Biochemist: How does a nanobody grip a site that mixes an exposed strand edge, hydrophobic side chains and charged groups? The target is an acetyl xylan esterase domain-containing protein from Halobacteriales.

Its sequence is: MRGLAELANRSDEALGYRTCHTLQLHAQLFGRSLVGDRVWDVTCLLDFIEERSDIDDDRILVTGHSSGGAVALFSAAIDERIDAVAISSYFCTFEESIAAIDHCECNYVPGIAELGEQYDIAGLIAPRPFVATNGVEDDIFPIEGTKRAFERLQSIYTAAGAPEQCTLYIGDGGHEYYPDGVWPFVDDHF

The starting nanobody is: QVQLVESGGGLVQAGGSLKVSCAASGRTLGLYTVAWFRQAPGKEREFVSGIDRGGRTQYADSVKGRFTISRDNTKNTVSLQMDSLKPEDTAVYYCAATSILIKNMGYEELFDYWGQGTQVTVSS

Here is the predicted structure of the unmutated complex.
């Protein structure tokens, strides 16, 4: 049988900007979510890397932007084989982002808010190196929510004895990638 | 919480030098971005200089070449050495701190902790 992505692509109204919506709703028919499916893909990639003798898997960094940032976050939170994570334009409280502002459906993990806030999930990564990069003018991951989430995460990292291992970088723009916040982090921790 | 206390302000002749210092209690400044802002009478508060935990520094154009920001982690202080002072440098100087890295340290709203300020007066 062709997968959920094929079902979404058959929709006459699914012209790119609605593909996220259809795919998420189809995943929910099977008790899954897009984030969950993508995290599973990362897990499978890590399994593949471990089985190859010609790949150096000593230092694995996962990074992602926006919804890819969600996948990177959740992957690092559940899989200790990931040594460090860099989250681009996703880090914020759930309360002030996906619960308060319209987002592509692929950012929604059913039931996640009952388990904890985004900073609690990110706290599972401690003491491993963590950087989030966000824009001061990001309209869908508001800076006030990002600062609040980071304050909480920093408390978790401090309790884990690793206050220097989490970093938040704020760039001048909006919902975009900020390489100036990522590469110094990679240099310092890899 | 972090409590910031500025010191070293005073009256100085134009062309002179002055050093202001920001000390913290409760937590080490070594993990913080620390910046100096100043407010002259009747003017809006403006960025002067900042230093982040990685040692990156920024200066406002109006003070570049004359002011030097530095961090001393053994004393838990951040200092601003002000040389070649001009009457237009007269202001209350505020120390501010945040635990995040900021591309443009002039965004006041990104700083969580503020000192009470120290007066610098440059007489002509």
């Amino acid at each position: 049988m062709r997968g959920l992505a094929e079902l979404a692509n058959r929709s006459d109204e699914a012209l790119g900007y609605r593909t996220c919506h259809t795919l998420q709703l189809h995943a929910q028919l099977f008790g899954r979510s897009l984030v969950g499916d993508r995290v599973w893909d990362v897990t499978c990639l890590l399994d593949f890397i471990e089985e190859r003798s010609d790949i150096d898997d000593d230092r694995i960094l996962v990074t992602g932007h926006s919804s890819g940032g969600a996948v990177a976050l959740f992957s690092a939170a559940i899989d200790e084989r990931i040594d460090a994570v860099a989250i681009s334009s996703y880090f914020c409280t759930f309360e002030e982002s996906i619960a308060a502002i319209d987002h592509c459906e692929c950012n929604y993990v059913p039931g996640i808010a009952e388990l904890g806030e985004q900073y609690d999930i990110a706290g599972l990564i401690a003491p491993r190196p963590f950087v989030a990069t966000n824009g001061v003018e990001d309209d869908i991951f508001p800076i006030e929510g990002t600062k609040r989430a980071f304050e909480r995460l920093q408390s978790i990292y401090t309790a884990a004895g690793a206050p220097e291992q989490c970093t938040l970088y704020i760039g001048d723009g909006g919902h975009e990638y900020y390489p100036d916040g990522v590469w110094p982090f990679v240099d310092d921790h890899f | 919480q972090v409590q910031l206390v500025e010191s070293g302000g005073g009256l100085v002749q134009a062309g002179g030098s002055l050093k202001v210092s920001c000390a913290a209690s409760g937590r080490t400044l070594g993990l913080y971005t620390v910046a100096w802002f100043r407010q002259a009478p009747g003017k809006e508060r403006e960025f002067v200089s900042g230093i982040d935990r990685g040692g990156r520094t920024q200066y406002a154009d109006s003070v570049k070449g004359r002011f030097t920001i530095s961090r001393d982690n053994t004393k838990n202080t951040v200092s601003l050495q002000m040389d070649s002072l001009k009457p237009e440098d007269t202001a209350v100087y505020y120390c501010a701190a945040t635990s995040i890295l900021i591309k443009n340290m002039g965004y006041e709203e990104l700083f969580d902790y503020w000192g009470q300020g120290t007066q610098v007066t440059v007489s002509s």

Structural biologist: It has to repay the cost of stripping water from polar groups while covering the greasy ones. All structures and binding outcomes here are computed, not measured. Numbering is sequential along each chain, so residues up to 124 that we discuss are the nanobody's, and higher numbers are the target's.

Biochemist: What does Tyr107→Arg do in CDR3?

Structural biologist: Computed binding goes up. Tyrosine rests against the target's Val136; arginine keeps that contact and adds a salt bridge to Asp172. That probably outweighs the lost hydrogen bond between the Glu109 backbone and the target's Lys147. This mutant becomes the parent sequence, on which further mutations are made.

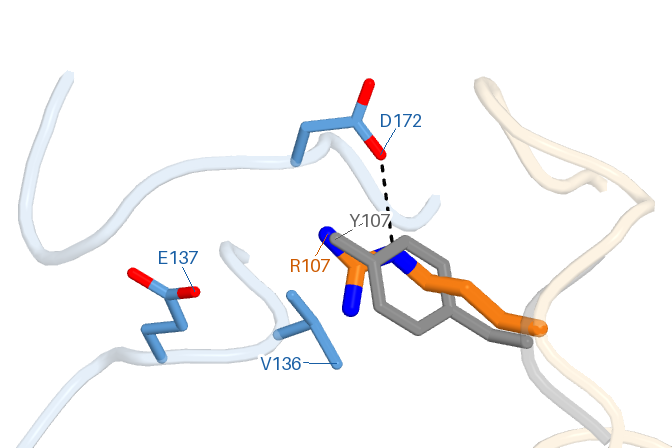
Tyr107→Arg, with the old side chain gray, the new one orange, and target residues Val136, Glu137 and Asp172 blue. Only one of the repeated predictions is pictured each time, with dashes for its possible hydrogen bonds; the discussion ignores those that don't recur across predictions.

Biochemist: What about Arg53→Lys, Leu101→Asn and Arg107→Tyr together?

Structural biologist: That mutant is predicted to bind much more weakly. In CDR2, Arg53 hydrogen-bonds to the target backbone at Glu164 and Cys166, whereas lysine only grazes Thr167. Asn101 preserves leucine's main-chain pairing with Leu168 and Ile170, but Tyr107 gives up the Asp172 salt bridge. The blame cannot be divided among the three.

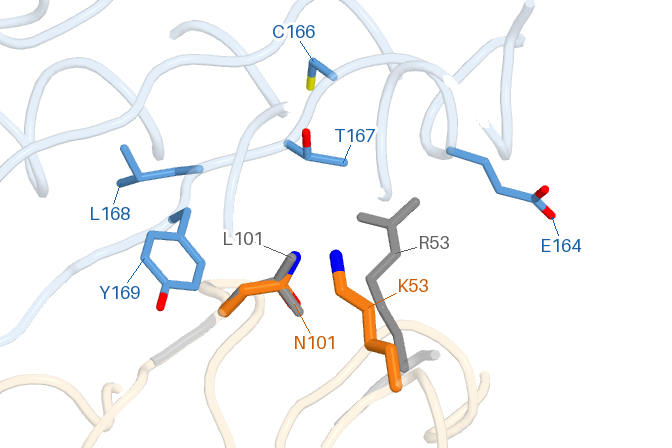
Leu101→Asn and Arg53→Lys beside target residues Glu164, Cys166, Thr167, Leu168 and Tyr169.

Biochemist: And Gly54→Ser, Thr98→Ser and Asn104→Leu?

Structural biologist: They are expected to hurt badly. Positions 54 and 98 have no lasting target contact before or after. Leu104 lies against Asp172, which asparagine only brushed, and that aspartate switches its salt bridge from Arg107 to Lys103. Crowding a carboxylate with a greasy group may be costly, though that is an inference.

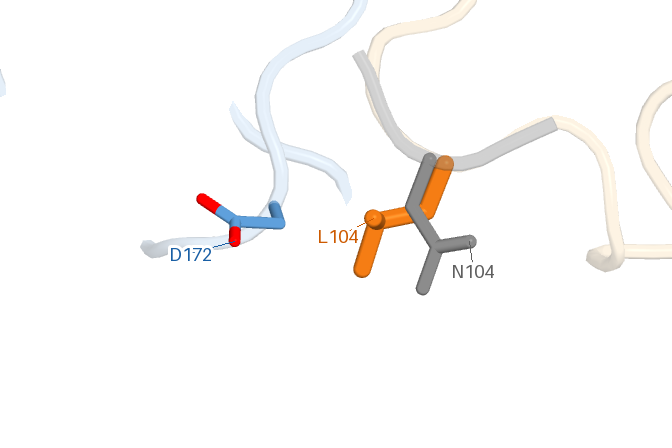
Asn104→Leu beside the target's Asp172.

Biochemist: How do Ser99→Pro, Leu101→Ile and Lys103→Pro fare?

Structural biologist: Computed binding goes down. Pro99 trades serine's hydrogen bond to Gln154 for packing against Phe150 and Gln154, and Ile101 adds contact with Thr167. Pro103 loses lysine's salt bridge to Asp180 and its backbone bond to Ile170. Proline has no amide hydrogen to donate, so it plausibly suits this strand edge poorly.

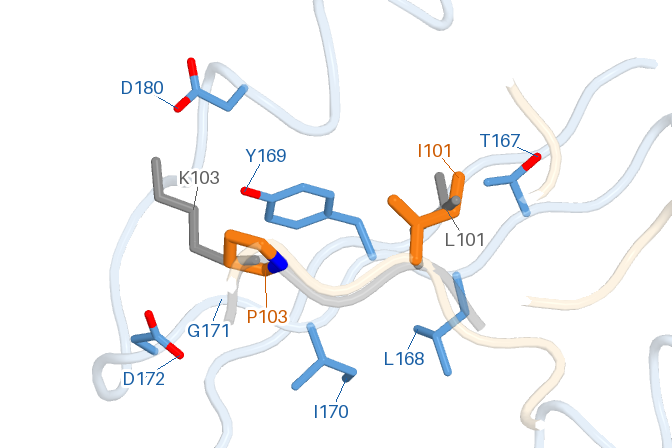
Leu101→Ile and Lys103→Pro with target residues Thr167 through Asp172, and Asp180.

Biochemist: Suppose Leu101→Ile comes with Lys103→Glu.

Structural biologist: This mutant is predicted to bind more tightly, and becomes the parent sequence. Both positions keep their backbone pairing, and Ile101 again reaches Thr167. Glu103 gains a hydrogen bond to the backbone of Asp172, and the nanobody's Asn104 now bonds to that residue too. These gains apparently outweigh replacing the Asp180 salt bridge with a like-charge approach, although neither mutation is isolated.

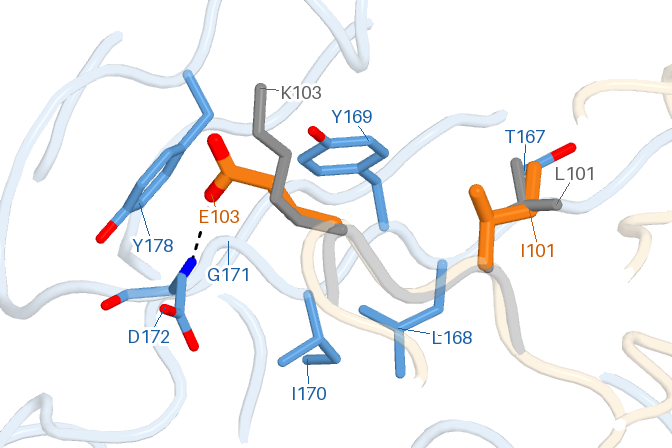
Lys103→Glu and Leu101→Ile with target residues Thr167 through Asp172, and Tyr178.

Biochemist: What happens with Arg53→His alone?

Structural biologist: It is predicted to be damaging. Arginine's hydrogen bonds to the backbone of Glu164 and Cys166 disappear, and histidine finds no stable partner. The ring probably lacks the reach of arginine's long chain and guanidinium tip.

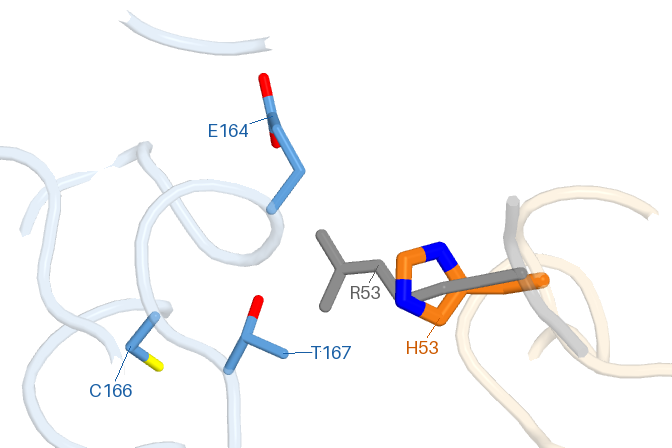
Arg53→His near target residues Glu164, Cys166 and Thr167.

Biochemist: Take Ser99→Ala, Ile102→Glu and Arg107→Phe.

Structural biologist: That mutant is far inferior by the score. It cannot be placed reliably on the target, so its contacts are unknown. In the parent sequence, Ser99 bonds to Gln154, Ile102 skims Ile170, and Arg107 pairs with both Glu137 and Asp172. Alanine and phenylalanine cannot supply those polar interactions, which may contribute.

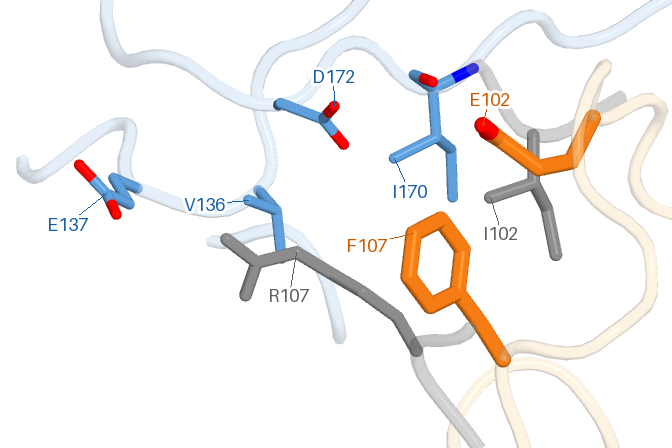
Ile102→Glu and Arg107→Phe with target residues Val136, Glu137, Ile170 and Asp172.

Biochemist: What of Gly54→Asn, Ser99→Asn and Ile100→Val?

Structural biologist: Together they are predicted to be advantageous, and all three join the parent sequence. Asn99 retains the hydrogen bond to Gln154 while also nestling against it and Phe150. Val100 covers the same hydrophobic patch as isoleucine: Phe150, Leu168 and Ile170. Asn54 just reaches Pro184 and Asp188. Elsewhere, Arg53 gains a bond to Thr167, and Leu110 loses touch with Ile143. The fuller fit at 99 is one possible explanation.

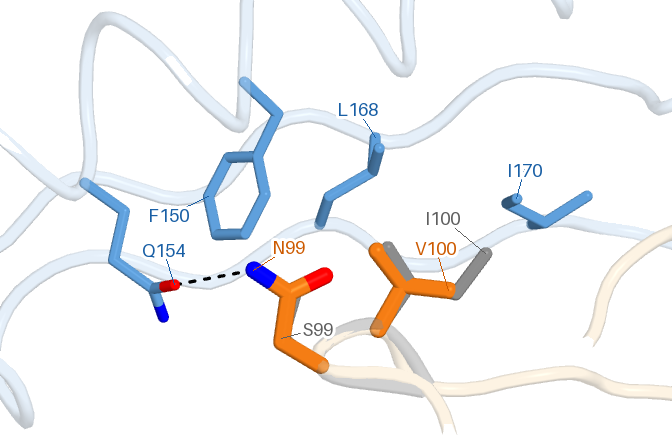
Ile100→Val and Ser99→Asn with target residues Phe150, Gln154, Leu168 and Ile170.

Biochemist: And Phe111→Tyr?

Structural biologist: It is predicted to be tolerated, with essentially no change. Either ring makes only glancing contact with the target's Lys147, so the hydroxyl seems to have little to do. The parent sequence keeps phenylalanine.

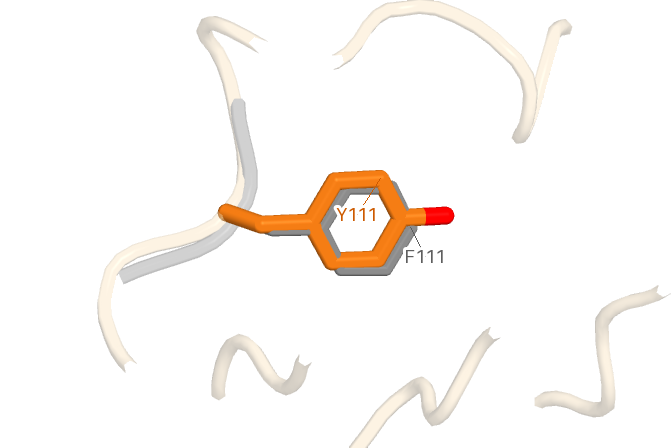
Phe111→Tyr, with no target residue near enough to be drawn.

Biochemist: How about Asn54→Gln with Asn99→Phe?

Structural biologist: The pair is expected to hurt. Gln54 stays at the fringe of the site. Phe99 still meets Phe150 but abandons Gln154, and Arg53 loses its bond to Thr167. An aromatic ring at 99 may be a poor exchange for a hydrogen-bonding amide.

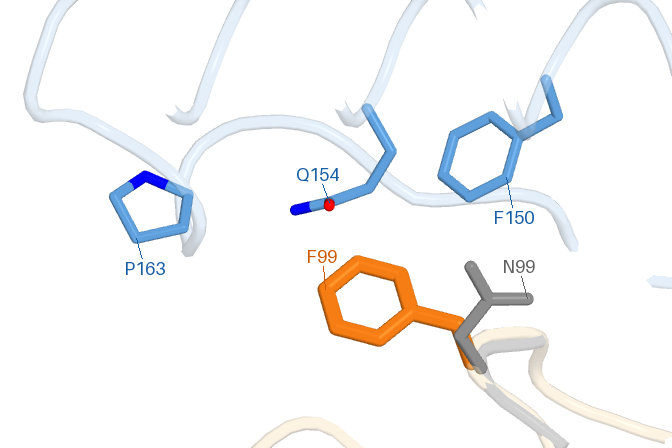
Asn99→Phe with target residues Phe150, Gln154 and Pro163.

Biochemist: What follows from Ile101→Leu, Arg107→Glu and Leu110→Val?

Structural biologist: Computed binding goes down sharply. Leu101 makes the same contacts as isoleucine. Glu107, however, forfeits the salt bridges to Glu137 and Asp172 and puts negative charge beside the latter, which also loses its bond to Asn104. Val110 still touches Ile170, but neither 107 nor 110 now covers Val136. Charge reversal is the likeliest cause, though it is not isolated.

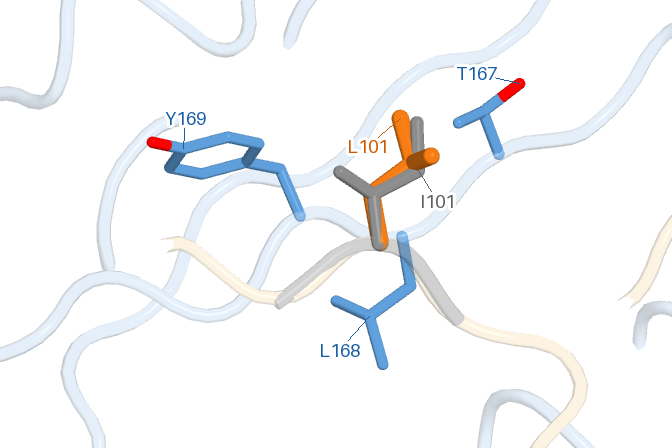
Ile101→Leu beside target residues Thr167, Leu168 and Tyr169.

Biochemist: What does Leu110→Arg do by itself?

Structural biologist: The mutant is predicted to bind more weakly. Leucine sits against Val136 and Ile170, with its backbone bonded to Lys147. Arginine exchanges these for a salt bridge to Glu144, while Asn104 lets go of Asp172 and Arg107 leaves Val136. The new ion pair apparently cannot repay those losses.

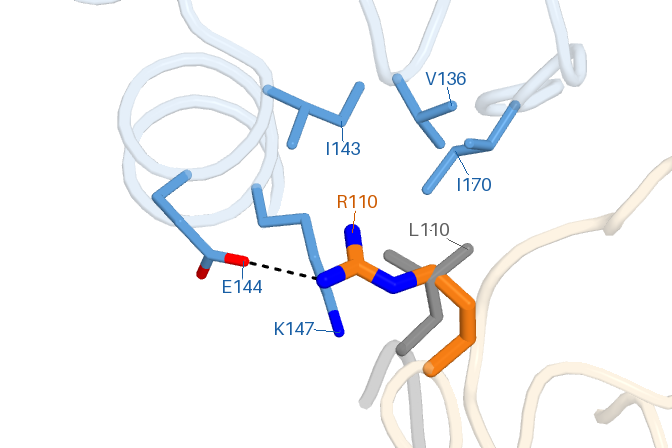
Leu110→Arg among target residues Val136, Ile143, Glu144, Lys147 and Ile170.

Biochemist: Consider Asn99→Ile, Leu110→Phe and Asp112→Ile.

Structural biologist: They are predicted to be severely damaging. Phe110 adds packing against Ile143 and Lys147 but loses the backbone bond to that lysine. Ile99 keeps its packing without the Gln154 hydrogen bond, and Ile112 leans on Glu151 where aspartate formed a salt bridge with Lys147. Asn104 also parts from Asp172. Extra hydrophobic surface seems no substitute for these polar links.

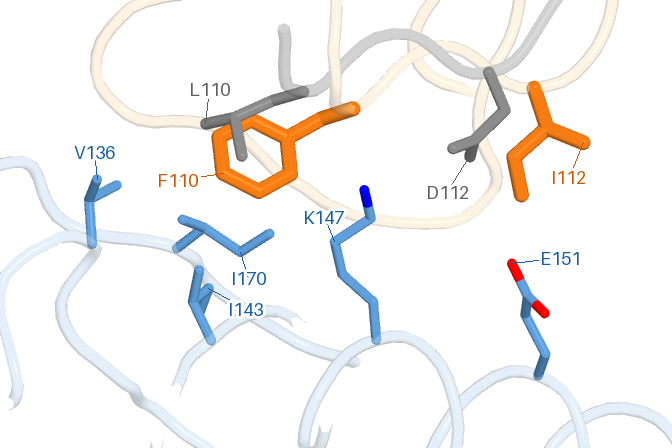
Leu110→Phe and Asp112→Ile with target residues Val136, Ile143, Lys147, Glu151 and Ile170.

Biochemist: And Ile102→Glu on its own?

Structural biologist: It is inferior by the score. Both residues merely brush the target's Ile170, so the contacts do not explain the result.

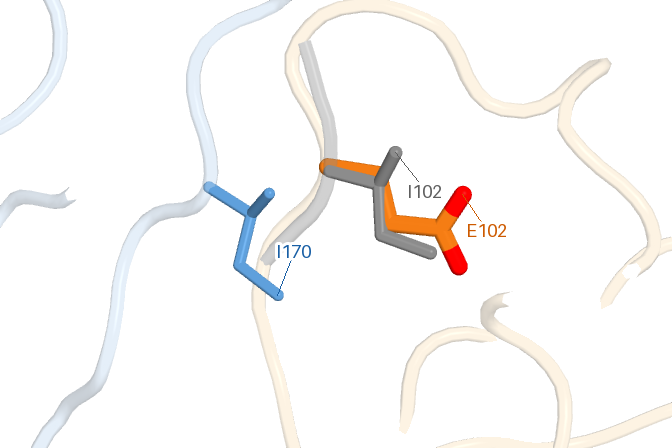
Ile102→Glu beside the target's Ile170.

Biochemist: What about Ile101→Pro with Ile102→Met?

Structural biologist: Computed binding goes down steeply, and no trustworthy bound arrangement emerges. In the parent sequence, Ile101 lies against Thr167 and Tyr169 and pairs its backbone with Leu168 and Ile170. Proline would probably disrupt that pairing, although a contribution from Met102 cannot be excluded.

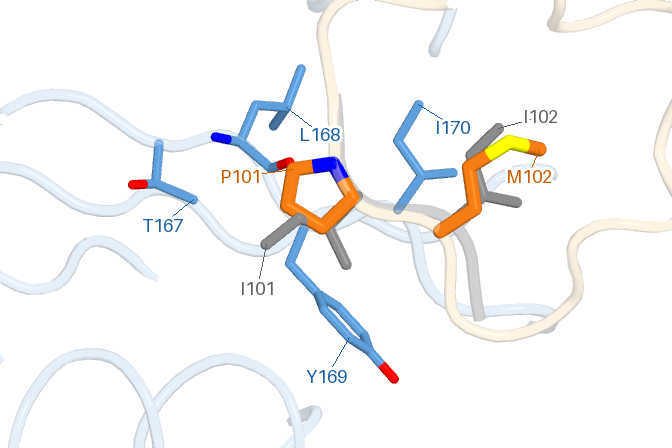
Ile101→Pro and Ile102→Met, laid onto the parent sequence's pose, with target residues Thr167 through Ile170.

Biochemist: Which design comes out best overall?

Structural biologist: The one carrying Gly54→Asn, Ser99→Asn, Ile100→Val, Leu101→Ile, Lys103→Glu and Tyr107→Arg. It is predicted to bind much more tightly than the starting nanobody, with a confidently modelled interface.

Its sequence is: QVQLVESGGGLVQAGGSLKVSCAASGRTLGLYTVAWFRQAPGKEREFVSGIDRNGRTQYADSVKGRFTISRDNTKNTVSLQMDSLKPEDTAVYYCAATNVIIENMGREELFDYWGQGTQVTVSS

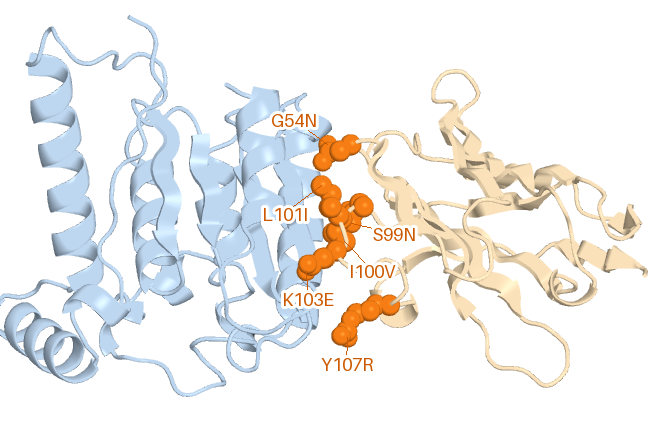
The whole final complex, with the target pale blue, the nanobody pale orange, and side chains that differ from the start as orange spheres.

Biochemist: So what does this target want from a binder?

Structural biologist: The predictions favor a CDR3 that pairs its backbone, at 101 and 103, with the target strand at Leu168 and Ile170. Aliphatic side chains surround that pairing: Val100 on the Phe150 patch, Ile101 against Thr167 and Tyr169, and Leu110 on Val136 and Ile170.

They also favor matched polar partners. Arg107 meets the acidic Glu137 and Asp172, Glu103 and Asn104 hydrogen-bond to Asp172, and Asp112 pairs with Lys147. A small hydrogen-bonding residue at 99 serves Gln154, while the long Arg53 reaches the target backbone.

They disfavor histidine at 53, glutamate at 102 and arginine at 110. Less certainly, since these mutations come in combinations, they argue against proline in the paired strand, negative charge at 107, and hydrophobic replacements for the polar residues at 99, 104 and 112.